How a nanobody might grip a plant B3 domain, one swap at a time

The target is a TF-B3 domain-containing protein from Saliceae, and the sequence shown may be only one domain of it. B3 domains are best known as DNA-binding modules of plant transcription factors. The binder is a nanobody, a single antibody domain that makes contact mainly through three loops, CDR1, CDR2 and CDR3. Residues are numbered sequentially along each chain as shown, not by an antibody scheme.

Target sequence: MEAVNKVLSNSDTANKRLEFPVRSLQAFPMPDGQNSMEFVAFDRLQKPWKFKVSIRNEGRYPKPWLNGEWDDYVHEKGLKKGDKVIFTMDDQENGDRIYYIRAERKLFGKQKAVSFGAVKKFSQVE

Starting binder sequence: QVQLQESGGGLVQAGGSLRLSCAASGNPSDIDVIGWYRQAPGKEREFVAAITRSGIKRYADSVKGRFTISRDNAKNTVYLQMNSLKPEDTAVYYCASTARRYWGQGTQVTVSS

Modelled complex:
């Protein structure tokens, strides 16, 4: 089940946080009275990454953003403006939620996976 | 701010077993996820296994079915049971905290053929 799907802006890679649509907040349940929550997502190599979702509590237009290890993820995977980041989730029978993260890049010519980590990933030509 | 100490490495013949330990201390949010990584000579450090405080476990494909990660939250200690060891498992094994910001000193595992 998809939690976030976003084509990265320059700000998302430069400003140490990922902004995402308010509708995606449903994937990140907040404890009562709190405007942030932390979660772990596993990448395709099964590496764990800890993120924090925060909502500004000012005004009537909540601005959800994600930080925590976001900047570390961007640097390790070499993410740039125009790359796509995808968070998914899997709800367990016991009520636990497991999150996953991956990234995609479109390349010309012979398609090679742009490895976000130790393993290269081929992008498909559309 | 986080301290990690590995132990349990050594020399073992192929097909044998070893159990690694990682004693961790620090802020709970900094040690809520502990992972094992390994580095063979001339190679980049690679992910092996990770465990969360709630007991979620993940394994690299190369060790799945042979290695088992576990955690004793009361002792803040994470264990890596390594069975059916192969010479390709020879490496320095490191434990690391959330975001790999903190690393132990490493413990050598050598698997002879």
């Amino acid at each position: 089940m998809e939690a976030v799907n976003k084509v990265l802006s320059n700000s998302d890679t430069a400003n140490k946080r990922l902004e995402f649509p308010v509708r995606s907040l449903q994937a990140f349940p907040m404890p009562d009275g709190q405007n942030s929550m932390e979660f772990v997502a596993f990448d395709r190599l099964q590496k764990p990454w800890k993120f924090k979702v925060s909502i500004r509590n000012e005004g009537r237009y909540p601005k959800p953003w994600l930080n925590g290890e976001w900047d570390d993820y961007v640097h390790e995977k070499g993410l740039k403006k125009g790359d796509k980041v995808i968070f998914t989730m899997d709800d367990q029978e016991n009520g636990d939620r497991i999150y996953y993260i991956r990234a995609e890049r479109k390349l010309f010519g012979k398609q090679k996976a742009v490895s976000f980590g130790a393993v290269k990933k081929f992008s498909q030509v559309e | 701010q986080v301290q990690l100490q590995e132990s349990g490495g050594g020399l073992v013949q192929a097909g044998g077993s070893l159990r690694l330990s990682c004693a961790a201390s620090g802020n709970p949010s900094d040690i809520d996820v502990i992972g094992w990584y390994r580095q063979a000579p001339g190679k980049e450090r690679e992910f092996v296994a990770a465990i969360t405080r709630s007991g979620i476990k993940r394994y690299a494909d190369s060790v799945k079915g042979r290695f088992t990660i576990s955690r004793d939250n009361a002792k803040n200690t994470v264990y890596l049971q390594m069975n059916s060891l192969k010479p390709e498992d020879t490496a320095v094994y490191y434990c690391a905290s959330t975001a790999r910001r903190y690393w132990g000193q490493g413990t050598q595992v050598t698997v002879s053929s």

Nothing here has been made or tested in a laboratory; the structures and the binding effects alike are computed.

Problem: How does the starting design sit on the target?

Solution: In the model it lies across a strand-rich face of the target. From CDR1, D32 pairs its negative charge with the target's K50, the backbone of S29 hydrogen-bonds to K50, and V33 rests on V40 and P48. F47, in the framework, covers Q46, K47 and P48. From CDR2, A50 touches P48, I56 meets F42 and I98, and R58 lies over F42, Q46 and I98 while hydrogen-bonding to Y100. From CDR3, T98 leans on K50, the backbone of A99 hydrogen-bonds to E69, R100 covers W49 and forms a salt bridge with E76, and R101 forms one with D72. This design is the first incumbent, the one each candidate must beat.

Problem: Is complex formation with the target favoured or disfavoured by the swap D to W at position 32, in CDR1?

Solution: Disfavoured, by prediction, and the incumbent stays. D32 packs against the target's K50 and forms a salt bridge with it. W32 has no reliably modelled position. A likely reason is charge: tryptophan is neutral and cannot replace that salt bridge.

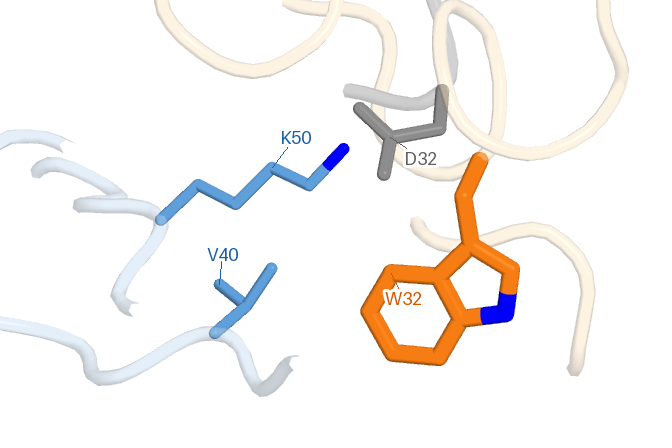
D to W at position 32, with the old side chain in gray, the new one in orange and target residues V40 and K50 in blue. Here and below, any dashes link polar atoms that lie close in one sampled model; the discussion ignores those that don't recur across predictions.

Problem: Is the binding of the binder to the target lower or higher after two swaps together, R to F at position 58 in CDR2 and A to Y at position 99 in CDR3?

Solution: Much lower, according to the prediction, so the incumbent is kept. R58 covers the target's F42, Q46 and I98 and hydrogen-bonds to Y100, while A99 packs on E69 and holds it through a backbone hydrogen bond. Neither new side chain is placed with confidence. Phenylalanine cannot make arginine's hydrogen bond, which may contribute, but the pair does not show which swap does the harm.

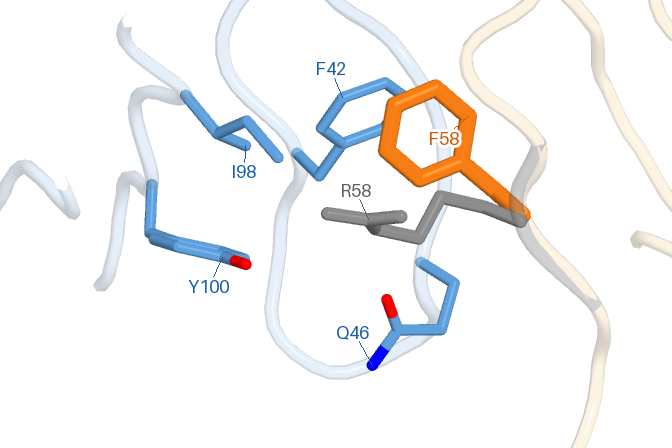
R to F at position 58, laid onto the earlier design's pose, with target residues F42, Q46, I98 and Y100.

Problem: Could you describe how the candidate with A to V at position 50, in CDR2, fares against the target compared with the incumbent?

Solution: It is predicted to fare worse, and the incumbent stands. A50 packs on the target's P48; V50 keeps that contact and adds one with F42. The contacts alone therefore do not explain the loss. Valine's extra bulk may suit this spot less well, but that is only an inference.

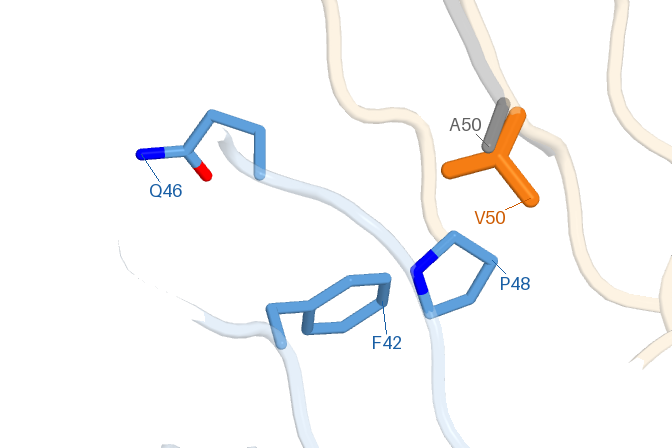
A to V at position 50, with target residues F42, Q46 and P48.

Problem: Is complex formation favoured or disfavoured by S to G at position 29 in CDR1 together with R to H at position 58 in CDR2?

Solution: Strongly disfavoured in the prediction; the incumbent remains. S29 hydrogen-bonds to the target's K50 through its backbone, and R58 has its packing on F42, Q46 and I98 plus the hydrogen bond to Y100. The model gives no dependable position for G29 or H58. Histidine is shorter than arginine and mostly uncharged at neutral pH, a plausible handicap, though the two swaps cannot be judged separately.

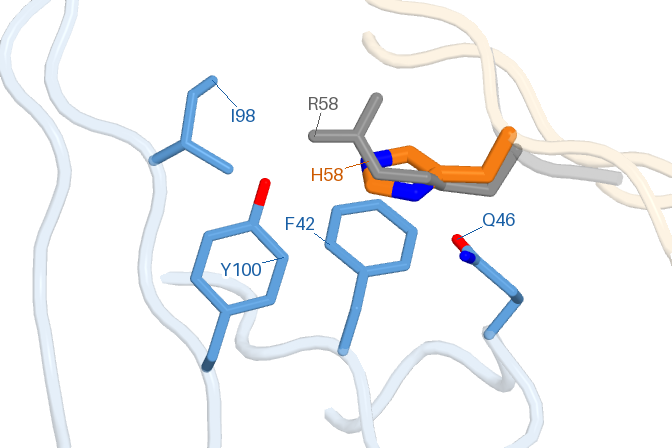
R to H at position 58, with target residues F42, Q46, I98 and Y100.

Problem: Is the binding lower or higher after R to M at position 58, this time with no other change?

Solution: Much lower, the model predicts, and the incumbent is retained. R58's contacts with the target's F42, Q46, I98 and Y100 are not replaced by any trustworthy placement of M58. Methionine is flexible and greasy but carries no charge and cannot donate a hydrogen bond from its side chain, which probably matters beside Y100.

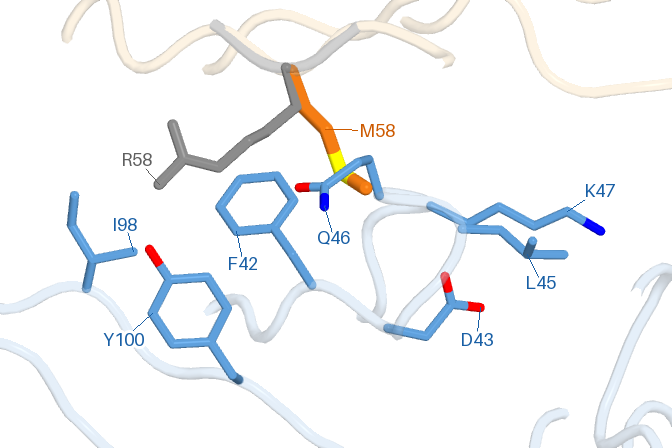
R to M at position 58, laid onto the earlier design's pose, with target residues F42, D43, L45, Q46, K47, I98 and Y100.

Problem: How does the candidate with D to F at position 32 compare with the incumbent against the target?

Solution: Far worse, by prediction, so nothing is carried forward. D32 again gives up its packing and salt bridge with the target's K50, and the position of F32 is uncertain. Like tryptophan, phenylalanine is aromatic but neutral, so the loss of charge pairing is a reasonable suspect.

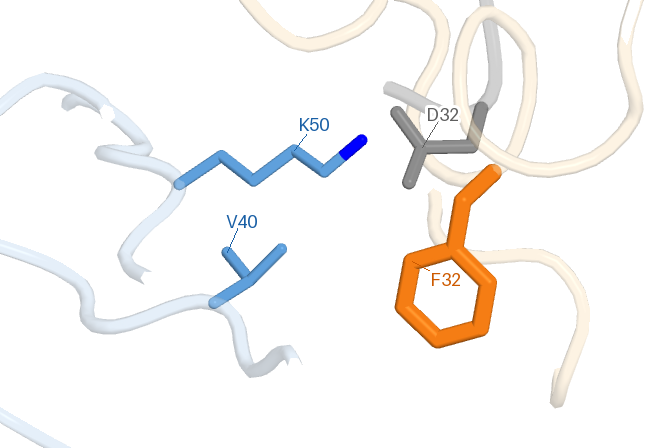
D to F at position 32, with target residues V40 and K50.

Problem: Is complex formation favoured or disfavoured by T to L at position 52, in CDR2?

Solution: Favoured, in the prediction, and this candidate becomes the incumbent. T52 only grazes the target's F42, whereas L52 packs on both V40 and F42. Leucine is larger and more hydrophobic than threonine, which probably suits these two nonpolar neighbours. There are costs elsewhere: V33 loses its contact with V40, and R100 its salt bridge with E76.

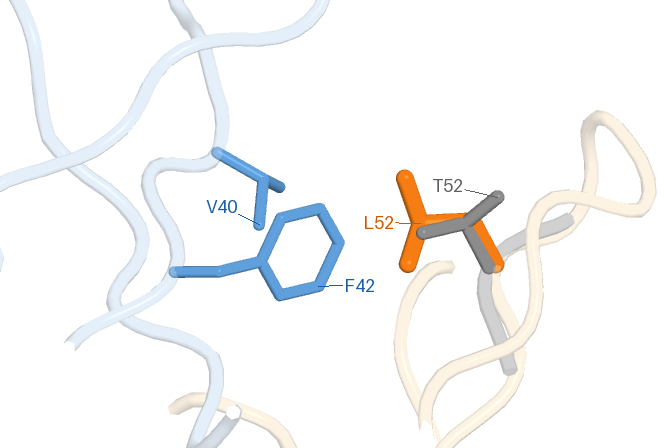
T to L at position 52, with target residues V40 and F42.

Problem: Is the binding lower or higher after R to L at position 58, made on the new incumbent?

Solution: Much lower, as predicted, and the incumbent holds. Here R58 packs on the target's F42 and Q46 and hydrogen-bonds to both Q46 and Y100. L58 has no confidently modelled place. Leucine can offer a hydrophobic surface but no hydrogen bond, which may be why it falls short.

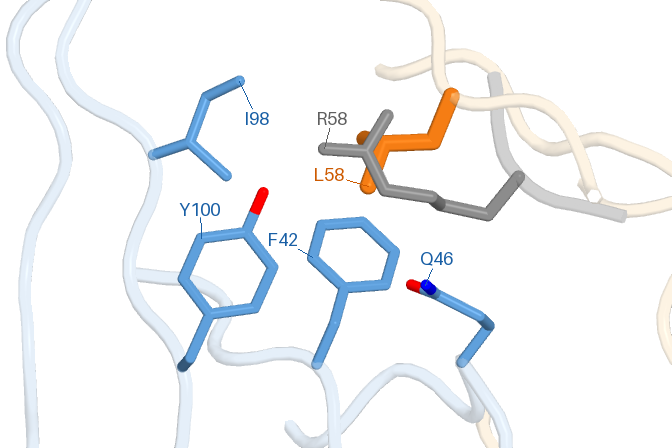
R to L at position 58, with target residues F42, Q46, I98 and Y100.

Problem: How, briefly, does the candidate with R to W at position 100, in CDR3, fare beside the incumbent?

Solution: It is expected to fare worse, and the incumbent stays. R100 packs on the target's K47 and W49, hydrogen-bonds to the backbone of P48 and forms a salt bridge with E69, despite sitting close to the like charge of K47. W100 merely skims K47, W49, D72 and E76, and the A99 backbone hydrogen bond to E69 also goes. Neutral tryptophan cannot pair with E69's charge, a probable part of the loss.

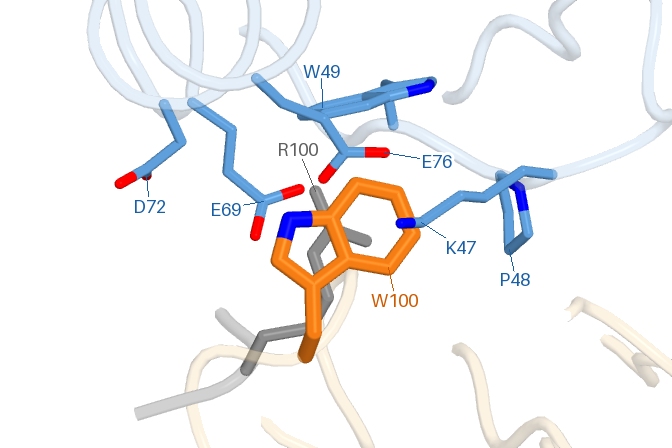
R to W at position 100, with target residues K47, P48, W49, E69, D72 and E76.

Problem: Is complex formation favoured or disfavoured by R to G at position 58?

Solution: Heavily disfavoured, the prediction says, so the incumbent is unchanged. In place of R58's packing and hydrogen bonds, G58 leaves only slight contact with the target's F42 and Q46. A99's backbone hydrogen bond to E69 and R100's packing on W49 disappear too. Glycine has no side chain to reach the target, which likely accounts for much of this.

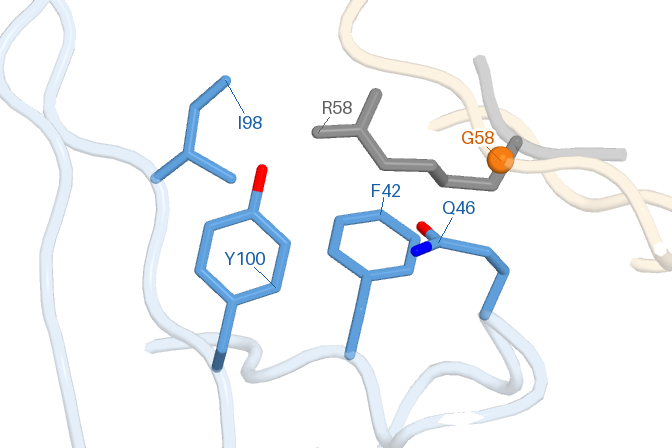
R to G at position 58, with target residues F42, Q46, I98 and Y100.

Problem: Is the binding lower or higher after Y to D at position 59, in CDR2?

Solution: Neither; it is predicted to be essentially the same, and the incumbent is kept. Y59 has only marginal contact with the target's Q46, and so does D59. With so little touching the target, the side chain here probably has little influence. The A99 backbone hydrogen bond to E69 is lost, without a visible penalty overall.

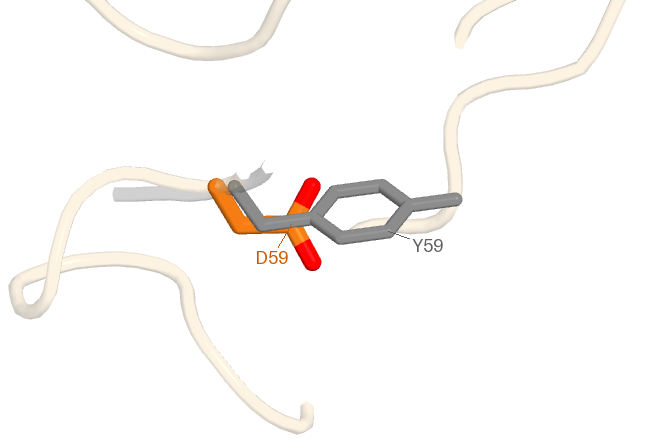
Y to D at position 59, where no target residue is close enough to be drawn.

Problem: Could you say how the candidate with L to F at position 52 and R to G at position 100 compares with the incumbent?

Solution: Far worse, on the model's prediction; the incumbent remains. L52 packs on the target's V40 and F42, and R100 brings its contacts with K47, W49, P48 and E69. Neither F52 nor G100 is positioned reliably. Glycine removes R100's charge, but how much each swap costs cannot be told from the pair.

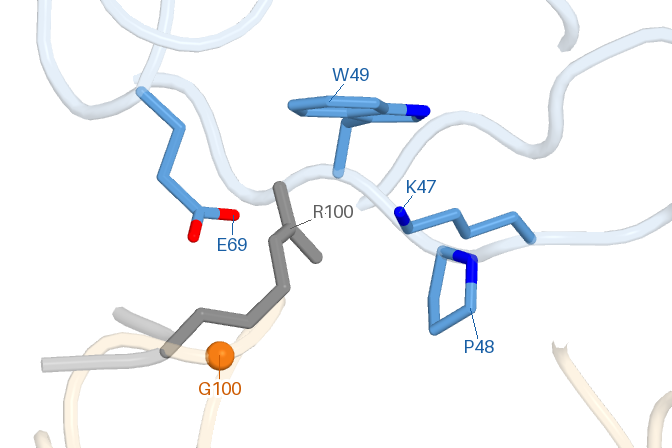
R to G at position 100, laid onto the earlier design's pose, with target residues K47, P48, W49 and E69.

Problem: Is complex formation favoured or disfavoured by L to Y at position 52, on its own?

Solution: Strongly disfavoured, by prediction, and the incumbent stands. L52's packing on the target's V40 and F42 gives way to a Y52 whose placement is unclear. Tyrosine is bulkier than leucine and carries a polar hydroxyl, so size, polarity or both may fit poorly here.

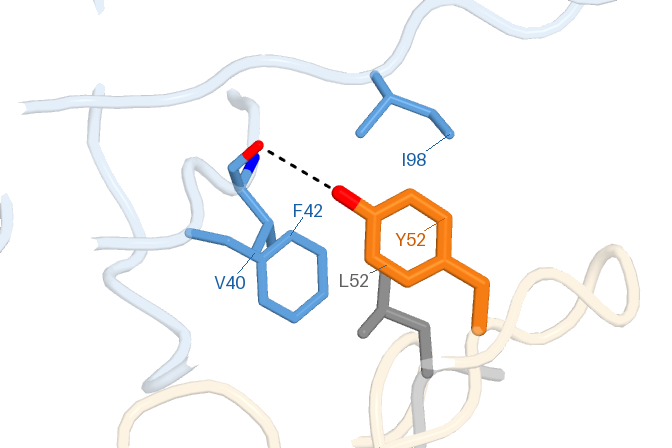
L to Y at position 52, with target residues V40, F42 and I98.

Problem: Is the binding lower or higher after S to R at position 29 in CDR1 and T to S at position 98 in CDR3, made together?

Solution: Higher, in the prediction, and this candidate is the new incumbent. R29 keeps the backbone hydrogen bond to the target's K50 and adds a salt bridge with E38. S98 makes only light contact with K50 and E69, where T98 packs on K50, and A99's backbone hydrogen bond to E69 is lost. The new pairing of opposite charges is a plausible source of the gain, but the swaps are not tested apart.

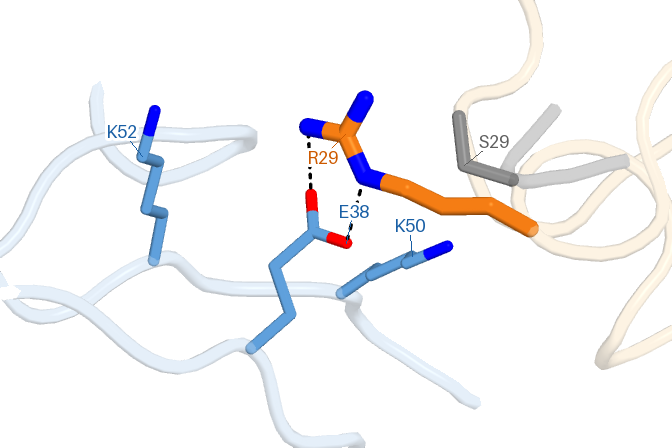
S to R at position 29, with target residues E38, K50 and K52.

Problem: How, in brief, does the candidate with D to L at position 32 and L to S at position 52 fare against the incumbent?

Solution: Far worse, as modelled, so the incumbent is retained. D32 forms a salt bridge with the target's K50, and L52 packs on F42; neither L32 nor S52 has a confident position. The swaps remove a charge at one site and hydrophobic surface at the other, and either loss could contribute.

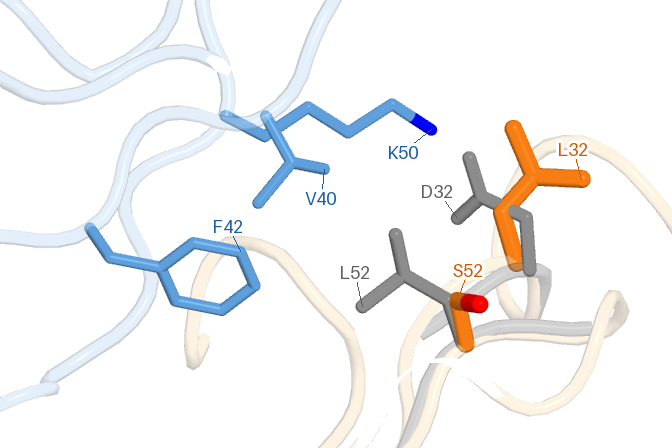
D to L at position 32 and L to S at position 52, laid onto the earlier design's pose, with target residues V40, F42 and K50.

Problem: Is complex formation favoured or disfavoured by S to Q at position 98?

Solution: Disfavoured, the prediction suggests, and the incumbent stays in place. S98 and Q98 both make only glancing contact with the target's K50 and E69, so the listed contacts do not explain the result.

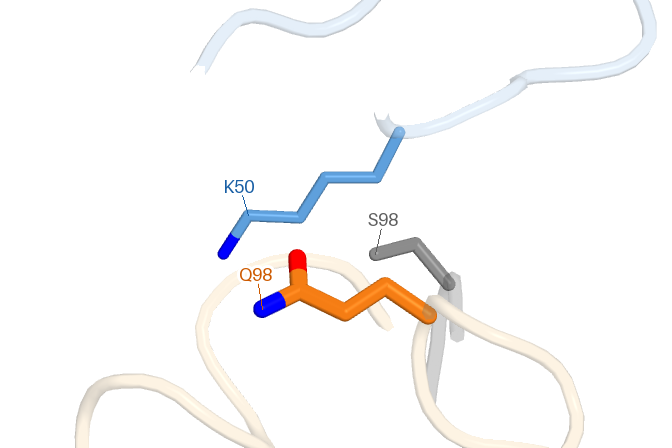
S to Q at position 98, with target residue K50.

Problem: Is the binding lower or higher after I to L at position 31, in CDR1?

Solution: Higher, by prediction, and the candidate takes over as the incumbent. Neither I31 nor L31 has a lasting contact with the target. The changes appear nearby: D32 regains its packing on K50, and S98 gains a hydrogen bond to it. The effect may therefore be indirect, though the contacts do not show how.

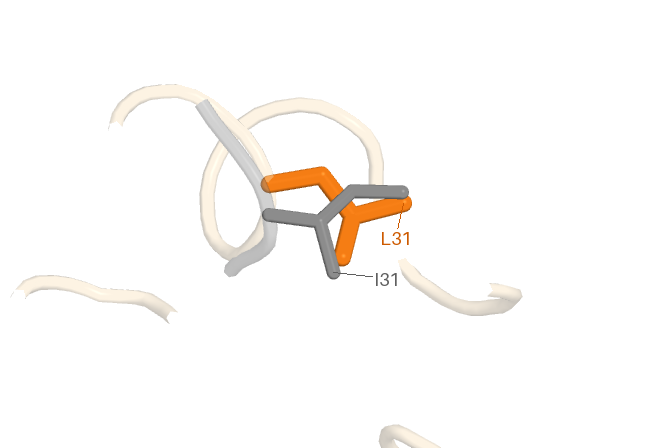
I to L at position 31, where no target residue is close enough to be drawn.

Problem: Which design is the overall best, and what does it look like?

Solution: It is the last incumbent, carrying T52L, S29R, T98S and I31L. It is predicted to bind far better than the starting design, with a confidently modelled interface.

Final binder sequence: QVQLQESGGGLVQAGGSLRLSCAASGNPRDLDVIGWYRQAPGKEREFVAAILRSGIKRYADSVKGRFTISRDNAKNTVYLQMNSLKPEDTAVYYCASSARRYWGQGTQVTVSS

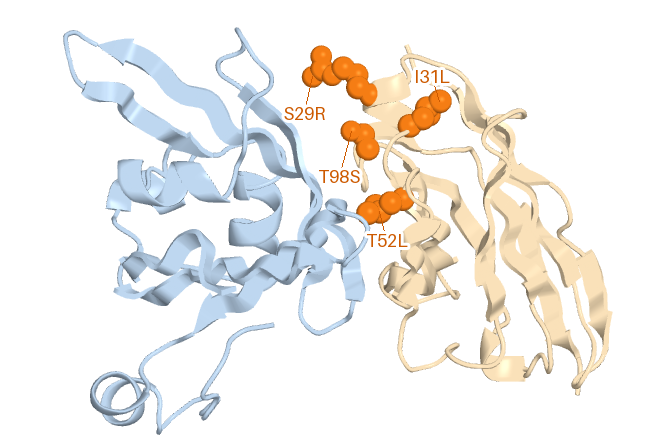
The whole final complex, with the target in pale blue, the binder in pale orange and the side chains that differ from the start as orange spheres.

Problem: What does this target want from a binder?

Solution: The predictions favor a hydrophobic centre with well-placed charges around it. Position 58 calls for arginine, which packs on the target's F42 and Q46 and hydrogen-bonds to Q46 and Y100; M, L and G each fail badly alone, and F and H fail in pairs. Position 52 favors leucine against V40 and F42: threonine is weaker and tyrosine far worse, while F and S are tried only alongside other swaps. Position 32 favors aspartate, facing K50, over neutral W or F; L fails there too, but in a pair.

At position 100, arginine is preferred to tryptophan, with E69 as its charge partner; glycine is less certain, having been paired. Arginine at 29 can reach E38, though its benefit is not separated from that of serine at 98, where glutamine does worse. Alanine at 50 is favored over valine beside P48, and leucine at 31 over isoleucine, without direct contact. Position 59 tolerates Y or D. What the predictions advise against is giving up the charges at 32, 58 and 100, or putting tyrosine in the hydrophobic spot at 52.